Client: A phenylalanine sits on a loop of my target, beside a helical surface. The protein is an anti-sigma factor antagonist from Micromonosporaceae.

Target: MKGPPSAPTPSPFTPLTGSDTMQVSVAHRPPNTAVLTLRGSLDIDTAPALRANLRRLVERPAPHVVVDVAGLDFVDSMGIGVLVTGHSRAMEHNGWVRLAGPSSFLRRLLDTLGLGEHLELYPDVDAAIAGAGTGTAQA

Starting minibinder: SEEREERRRRRRAARRLIREGREEVEELLREVSDERDRRFIRRQFRGLEQIILDLAETGGVELDSDASDLREFLEIALAYARAYYRR

A model of the two together, with the target as the first chain:
């Protein structure tokens, strides 16, 4: 049990500790799907790493990319930008980017921008690969 | 040239949305005194600007938003960041 942190300092500054890293791992699911798994925070400090991974994947013929965001503790407009732009680039190459495991906050942010009908959301990776298990996300 | 004309139209709409959104940001900032929150809001708006500009270039995903939606996004994002960073 940790000591009593509550008394003197109300804000051990989360910006100093809370967004230190994001882990990105890539797995390939035959025949043609890449799965990016994210953990940590997706923001201005970590978005470049995701952008680099996505760019390599979506600038190929017919790219199928699932981004598993269930392990994200935080996401903001910088992170959303990388995801949406990656999907837009994938579509230029006749592919897609789909999200697996988005939080209710991420869904709400996407809906506020009117992006929920374009960026497909699935409860988990297997559903995203299959394109099944979400209401009207399959068009 | 039909594609170029459509891209020009999207760019003009994007610039208008960003201009109107910036006005909303200045109004929101008048209501927010905490300097960390103000920096967060400005940073988020820069991210929104990039989204708007990138989508105008590609045209595959259309952003169906106006400036009030951008403000709402910023308010939701700020509430979320406060819960995450200031626990």
């Amino acid at each position: 049990m940790k000591g009593p942190p509550s008394a003197p300092t109300p804000s051990p500054f989360t910006p100093l500790t809370g967004s230190d890293t994001m882990q990105v791992s890539v797995a390939h699911r035959p025949p043609n799907t890449a799965v990016l798994t994210l953990r940590g925070s997706l923001d201005i400090d970590t978005a470049p790493a995701l952008r680099a991974n996505l760019r390599r994947l979506v600038e190929r013929p017919a790219p199928h990319v699932v981004v598993d965001v269930a392990g994200l503790d935080f996401v903001d407009s910088m992170g959303i930008g990388v995801l949406v732009t990656g999907h837009s680039r994938a579509m230029e190459h006749n592919g897609w980017v789909r999200l697996a495991g988005p939080s209710s906050f991420l869904r709400r942010l996407l809906d506020t921008l009117g992006l929920g009908e374009h960026l497909e959301l699935y409860p988990d990776v297997d559903a995203a690969i299959a394109g099944a298990g979400t209401g009207t996300a399959q068009a | 040239s039909e594609e170029r004309e459509e891209r020009r139209r999207r760019r003009r709409a994007a610039r208008r949305l960003i201009r109107e959104g910036r006005e909303e940001v200045e109004e929101l900032l008048r209501e927010v005194s905490d300097e960390r929150d103000r920096r967060f809001i400005r940073r988020q708006f820069r991210g929104l600007e990039q989204i708007i500009l990138d989508l105008a270039e590609t045209g595959g995903v259309e952003l169906d938003s106006d400036a009030s939606d951008l403000r709402e996004f910023l308010e939701i994002a700020l509430a979320y960041a406060r819960a995450y960073y200031r626990r």

Consultant: That is target Phe74. The binder lays its second and third helices across this site. All structures and binding outcomes here are computed, not measured.

Client: If you tried p.Ile51Asp/p.Arg86Trp in the binder, what would you anticipate?

Consultant: A large predicted decline. Ile51, on helix 2, packs against target Ile80 and Gly81; aspartate loses that contact, probably because a charge suits this nonpolar patch poorly. The pose shifts, and binder Asp54 loses its hydrogen bond to target Thr85. Position 86 stays out of steady contact.

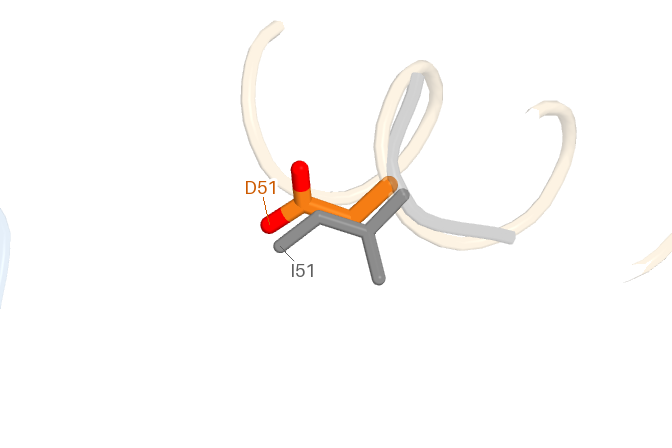
The p.Ile51Asp site, with the old binder overlaid on the new pose and no target residue near enough to draw; close-ups show old side chains gray, new ones orange and target residues blue. Only one of the repeated predictions is pictured each time, with dashes for its possible hydrogen bonds; the description keeps to bonds found in a majority of the models.

Client: Predict the consequence of p.Gly47Ala/p.Asp54His.

Consultant: Stronger engagement is expected, so this becomes the template, the best design so far. On helix 2, alanine's methyl rests against target Ser77 and Met78, which glycine only grazes. His54 trades the hydrogen bond to target Thr85 for one to Ser88 and packs against both. Either could help, though the pose also shifts and sheds some contacts with target Leu113.

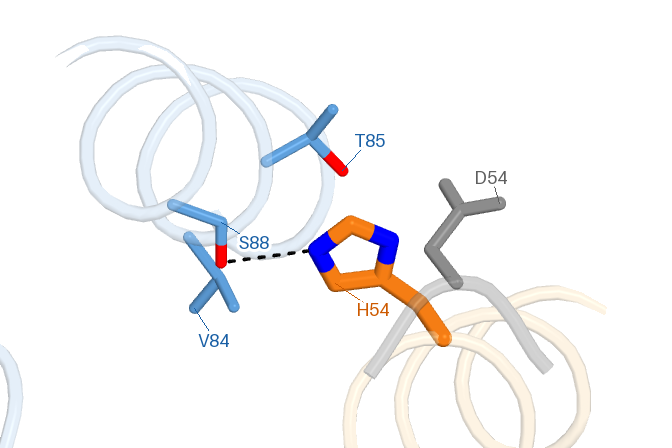
p.Asp54His beside target Val84, Thr85 and Ser88.

Client: Is p.Glu72Pro/p.Ile76Asp beneficial, detrimental or neutral?

Consultant: Very detrimental, by prediction. Pro72 loses glutamate's contact with target Thr112 and may distort helix 3. Ile76 lies against target Phe105, Arg108 and Leu109, whereas aspartate merely brushes Phe105, giving up hydrophobic packing.

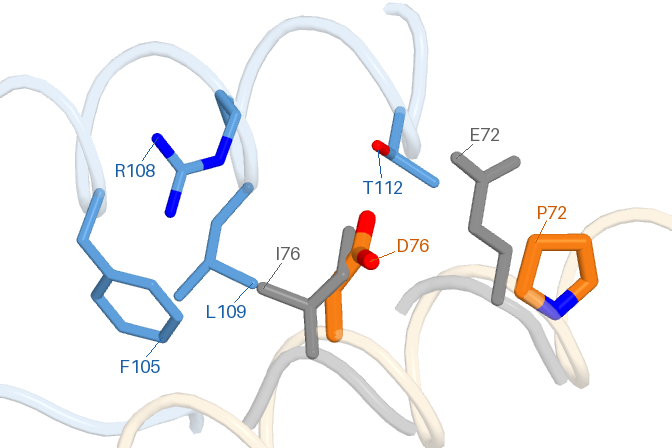
p.Ile76Asp and p.Glu72Pro with target Phe105, Arg108, Leu109 and Thr112.

Client: What would you anticipate from p.Gln44Asn/p.Phe73Tyr?

Consultant: Essentially no predicted change, so the template stays. Asn44, on helix 2, keeps hydrogen bonds to target Ser77 but loses Asp76. On helix 3, Tyr73 retains phenylalanine's packing against target Ser77, Ile80, Leu109 and Leu113, adding a hydrogen bond to Ser77 and contact with Thr112. Gains and losses may cancel.

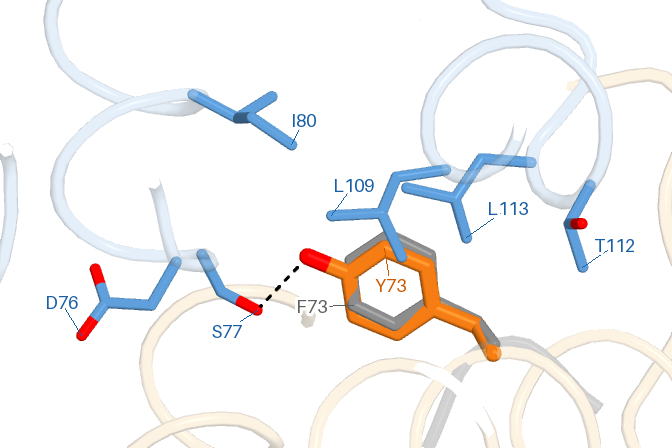
p.Phe73Tyr among target Ser77, Ile80, Leu109, Thr112 and Leu113.

Client: What follows from p.Arg36Glu/p.Leu70Phe?

Consultant: Much weaker predicted engagement. Position 36, on helix 2, has no steady target contact either way, and position 70, on helix 3, only skims target Leu113. The contacts don't explain the drop.

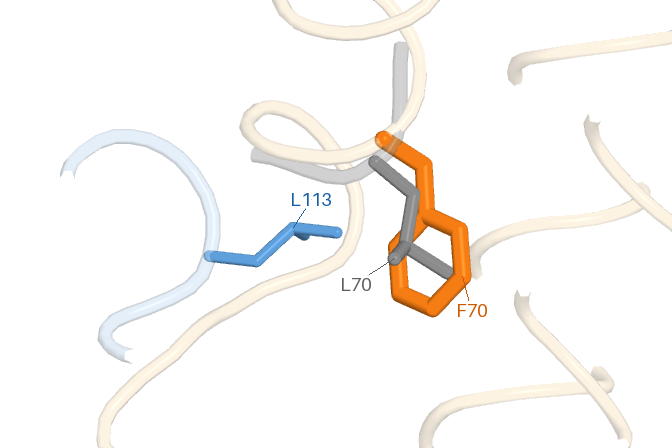
p.Leu70Phe near target Leu113.

Client: Choose a label for p.Gln44Asn/p.Tyr80Glu.

Consultant: Beneficial in the model, and both carry forward into the template. Asn44 concentrates its hydrogen bonding on target Ser77, side chain and backbone. Glu80, on helix 3, loses tyrosine's bond to the backbone of target Asp73 but still packs against Phe74 and Phe105. Binder Phe40 and Tyr84 gain contacts with target Asp76 and Ser41, respectively. The fit may be closer, but neither substitution can take sole credit.

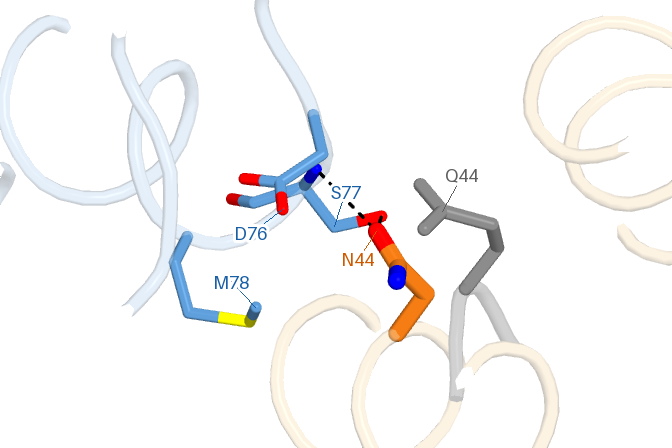
p.Gln44Asn beside target Asp76, Ser77 and Met78.

Client: What do you expect of p.Ala47Gln/p.Phe73Leu?

Consultant: A steep predicted decline, with no reliable pose. Glutamine may crowd target Ser77 and Met78 where alanine fits, and leucine may underfill the ring's place against target Ile80, Leu109 and Leu113.

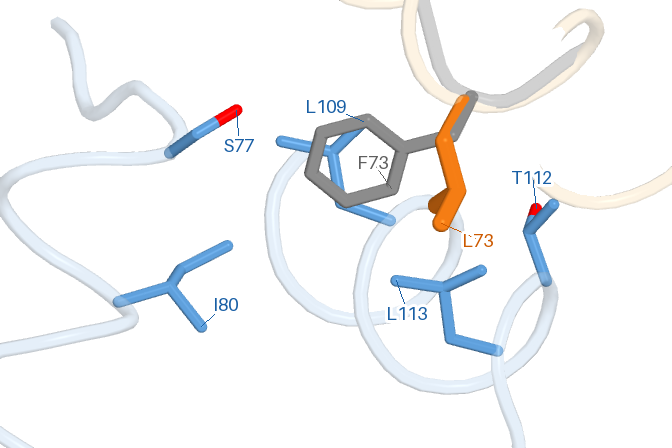
p.Phe73Leu overlaid on the earlier pose, with target Ser77, Ile80, Leu109 and Leu113.

Client: Predict the effect of p.Arg43Val/p.Glu80Asp.

Consultant: Probably weaker engagement. Arg43 reaches from helix 2 to target Ile44 and Met78, while the short valine only grazes Ile44. Asp80 keeps glutamate's partners, so lost reach at 43 is a plausible, unproven cause.

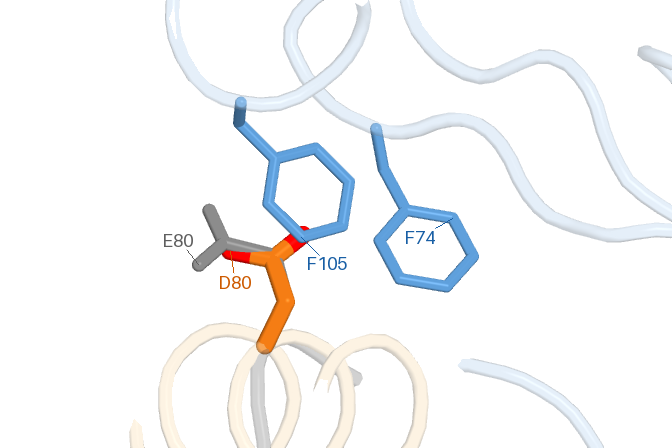
p.Glu80Asp beside target Phe74 and Phe105.

Client: How would you label p.Leu70Lys/p.Glu80Asp?

Consultant: Strongly detrimental, as modelled. Lys70 makes more contact with target Leu113 than leucine does, but brings a charge to a hydrophobic neighbour. Asp80 holds target Phe74 and loses Phe105. The drop exceeds that of the previous trial, also with Asp80, casting suspicion on the lysine.

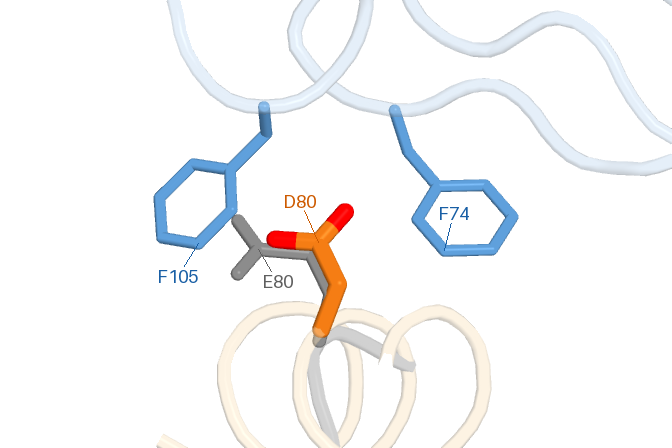
p.Glu80Asp with target Phe74 and Phe105.

Client: And if you tried p.Arg36Gln/p.Glu80Lys?

Consultant: I would expect essentially no change. Gln36 picks up a contact with target Pro12, and Lys80 packs against Phe74 and Phe105 as glutamate does. That suggests reach matters more than charge at binder position 80.

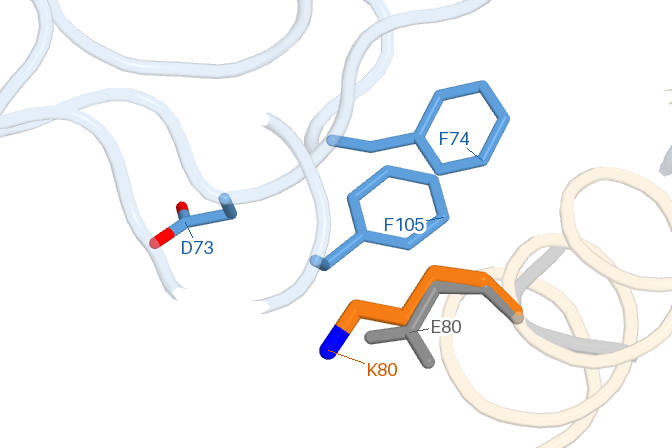
p.Glu80Lys near target Asp73, Phe74 and Phe105.

Client: What does p.Leu63Ile/p.Tyr85Phe do to engagement?

Consultant: It is predicted to weaken sharply. In the loop between helices 2 and 3, Leu63 packs against target Leu115; isoleucine, branched differently, only brushes Leu113. Tyr85, on helix 3, hydrogen-bonds to target Asp43 and leans on Phe74. Phenylalanine lacks the hydroxyl and keeps neither contact. Either loss could matter.

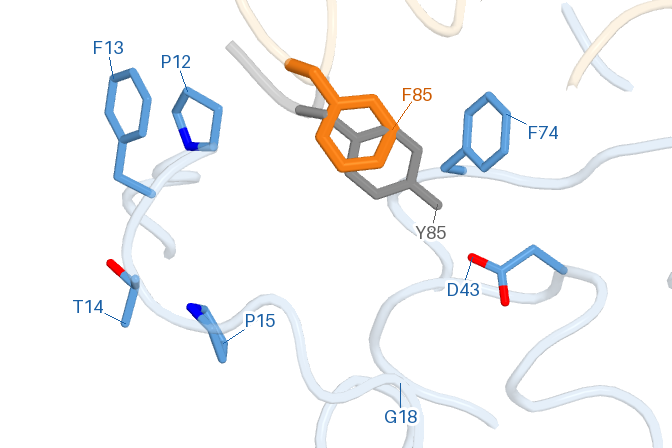
p.Tyr85Phe with target Pro15, Gly18, Asp43 and Phe74.

Client: Which label fits p.Gly60Glu/p.Val61His?

Consultant: Neutral, by prediction. In that same loop, Glu60 gains a hydrogen bond to target Ser88 and contact with Met91. His61 keeps valine's contact with target His118 and bonds to the backbone of Gly114. But binder His54 stops packing on Ser88, and Leu55 on His118, perhaps offsetting the gains.

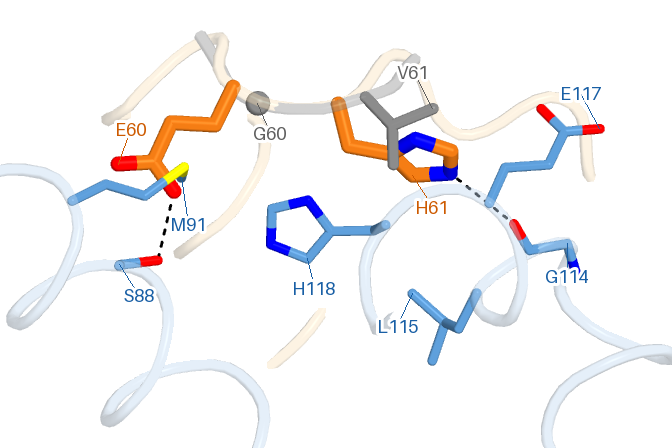
p.Val61His and p.Gly60Glu with target Ser88, Met91, Gly114 and His118.

Client: What would you anticipate for p.Ile76Val/p.Tyr84Leu?

Consultant: A large predicted decline, and the binder's placement becomes uncertain. Valine may fall short of target Phe105 and Leu109. Tyr84, on helix 3, lies against target Gly18, Ser41, Asp73 and Phe74, and hydrogen-bonds to Gly18's backbone; leucine has neither its ring nor its hydroxyl.

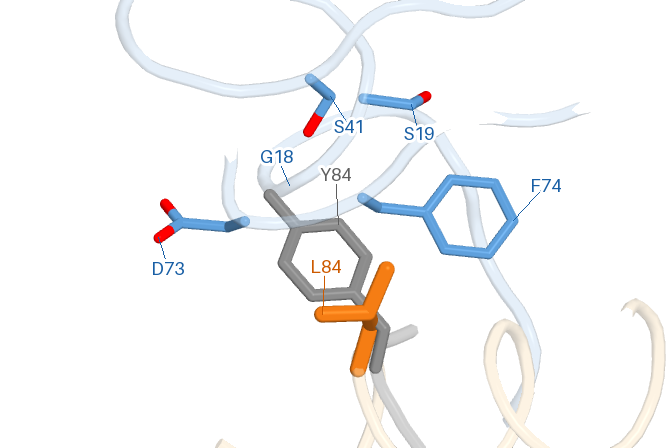
p.Tyr84Leu overlaid on the earlier pose, with target Gly18, Ser41, Asp73 and Phe74.

Client: Predict the consequence of p.Glu80Tyr/p.Arg86Phe.

Consultant: Probably no change in engagement. The restored Tyr80 also packs against target Phe74 and Phe105, and position 86 still has no steady partner. Binder Tyr85 gains some packing while Phe40 and Tyr84 lose some. This hints that the earlier gain did not depend on Glu80 alone.

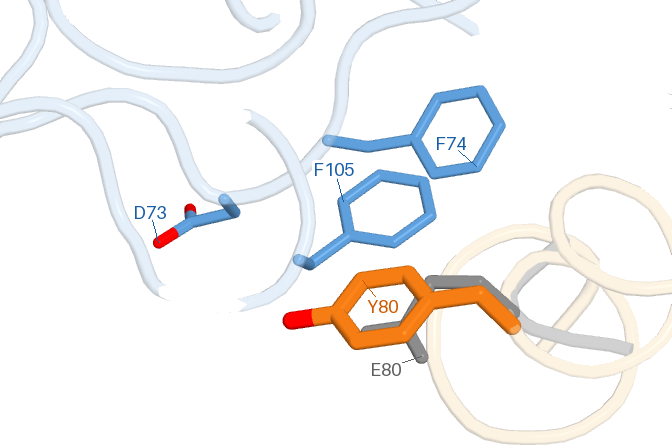
p.Glu80Tyr near target Asp73, Phe74 and Phe105.

Client: Give me a label for p.Leu70Arg/p.Phe73Trp.

Consultant: Highly detrimental in the model, which finds no dependable pose. Tryptophan may be too bulky for a space that accepts phenylalanine or tyrosine, and arginine places a charge near target Leu113.

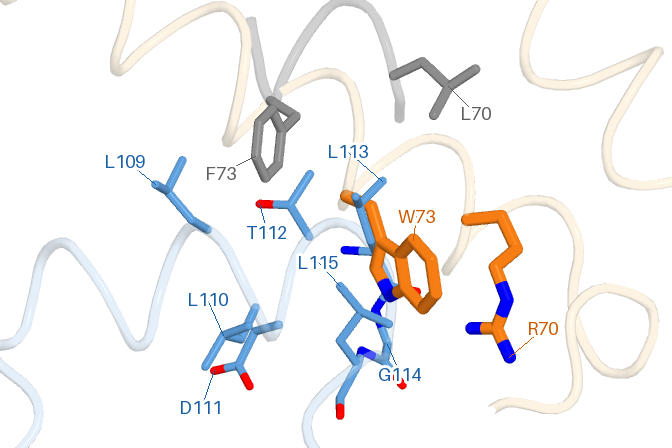
p.Phe73Trp and p.Leu70Arg overlaid on the earlier pose, with target Leu109, Thr112, Leu113 and Leu115.

Client: What would you expect from p.Leu70Glu/p.Glu72Asp?

Consultant: A large predicted decline, again without a trustworthy pose. The shorter Asp72 may miss target Thr112. Every replacement of Leu70, charged or aromatic, accompanies a steep drop despite its scant target contact. It may support the binder's own fold, though it is never changed alone.

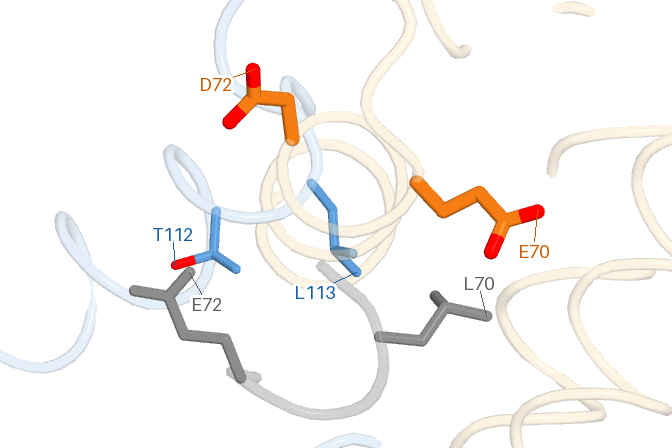
p.Leu70Glu and p.Glu72Asp overlaid on the earlier pose, with target Thr112 and Leu113.

Client: Which design is best overall?

Consultant: The template carrying p.Gln44Asn/p.Gly47Ala/p.Asp54His/p.Tyr80Glu. Its predicted binding is far better than the starting design's, and its interface is confidently modelled.

Final sequence: SEEREERRRRRRAARRLIREGREEVEELLREVSDERDRRFIRRNFRALEQIILHLAETGGVELDSDASDLREFLEIALAEARAYYRR

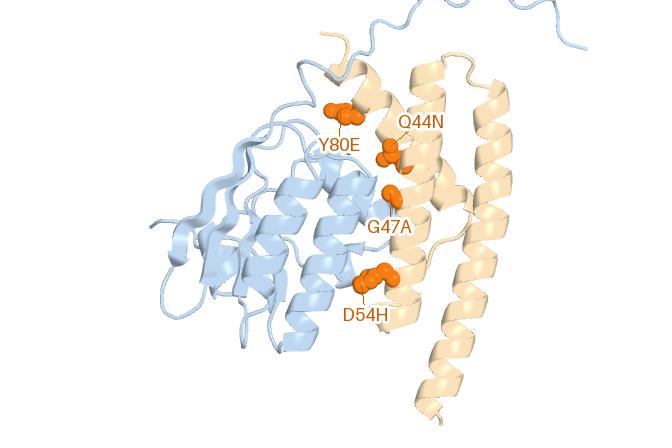
The final complex, target pale blue and binder pale orange, with side chains that differ from the start as orange spheres.

Client: So what does this target want from a binder?

Consultant: The predictions favor hydrophobic cover for target Ile80, Phe105, Leu109, Leu113 and Leu115, supplied by binder Ile51, Leu63, Phe73 and Ile76, with tyrosine tolerated at 73. Around target Ser77, they favor a compact hydrogen-bonding residue at binder 44 and a small one at 47. Binder His54 suits target Thr85 and Ser88, and long side chains at 43 and 72 reach target Met78 and Thr112.

Around target Phe74, they favor binder Tyr84 and Tyr85, which combine rings with hydrogen bonds, while position 80 accepts glutamate, lysine or tyrosine. Because substitutions come in pairs, individual roles remain inferences. The predictions argue against aspartate on the hydrophobic face or at 80, proline within helix 3, resizing the ring at 73, and replacing Leu70.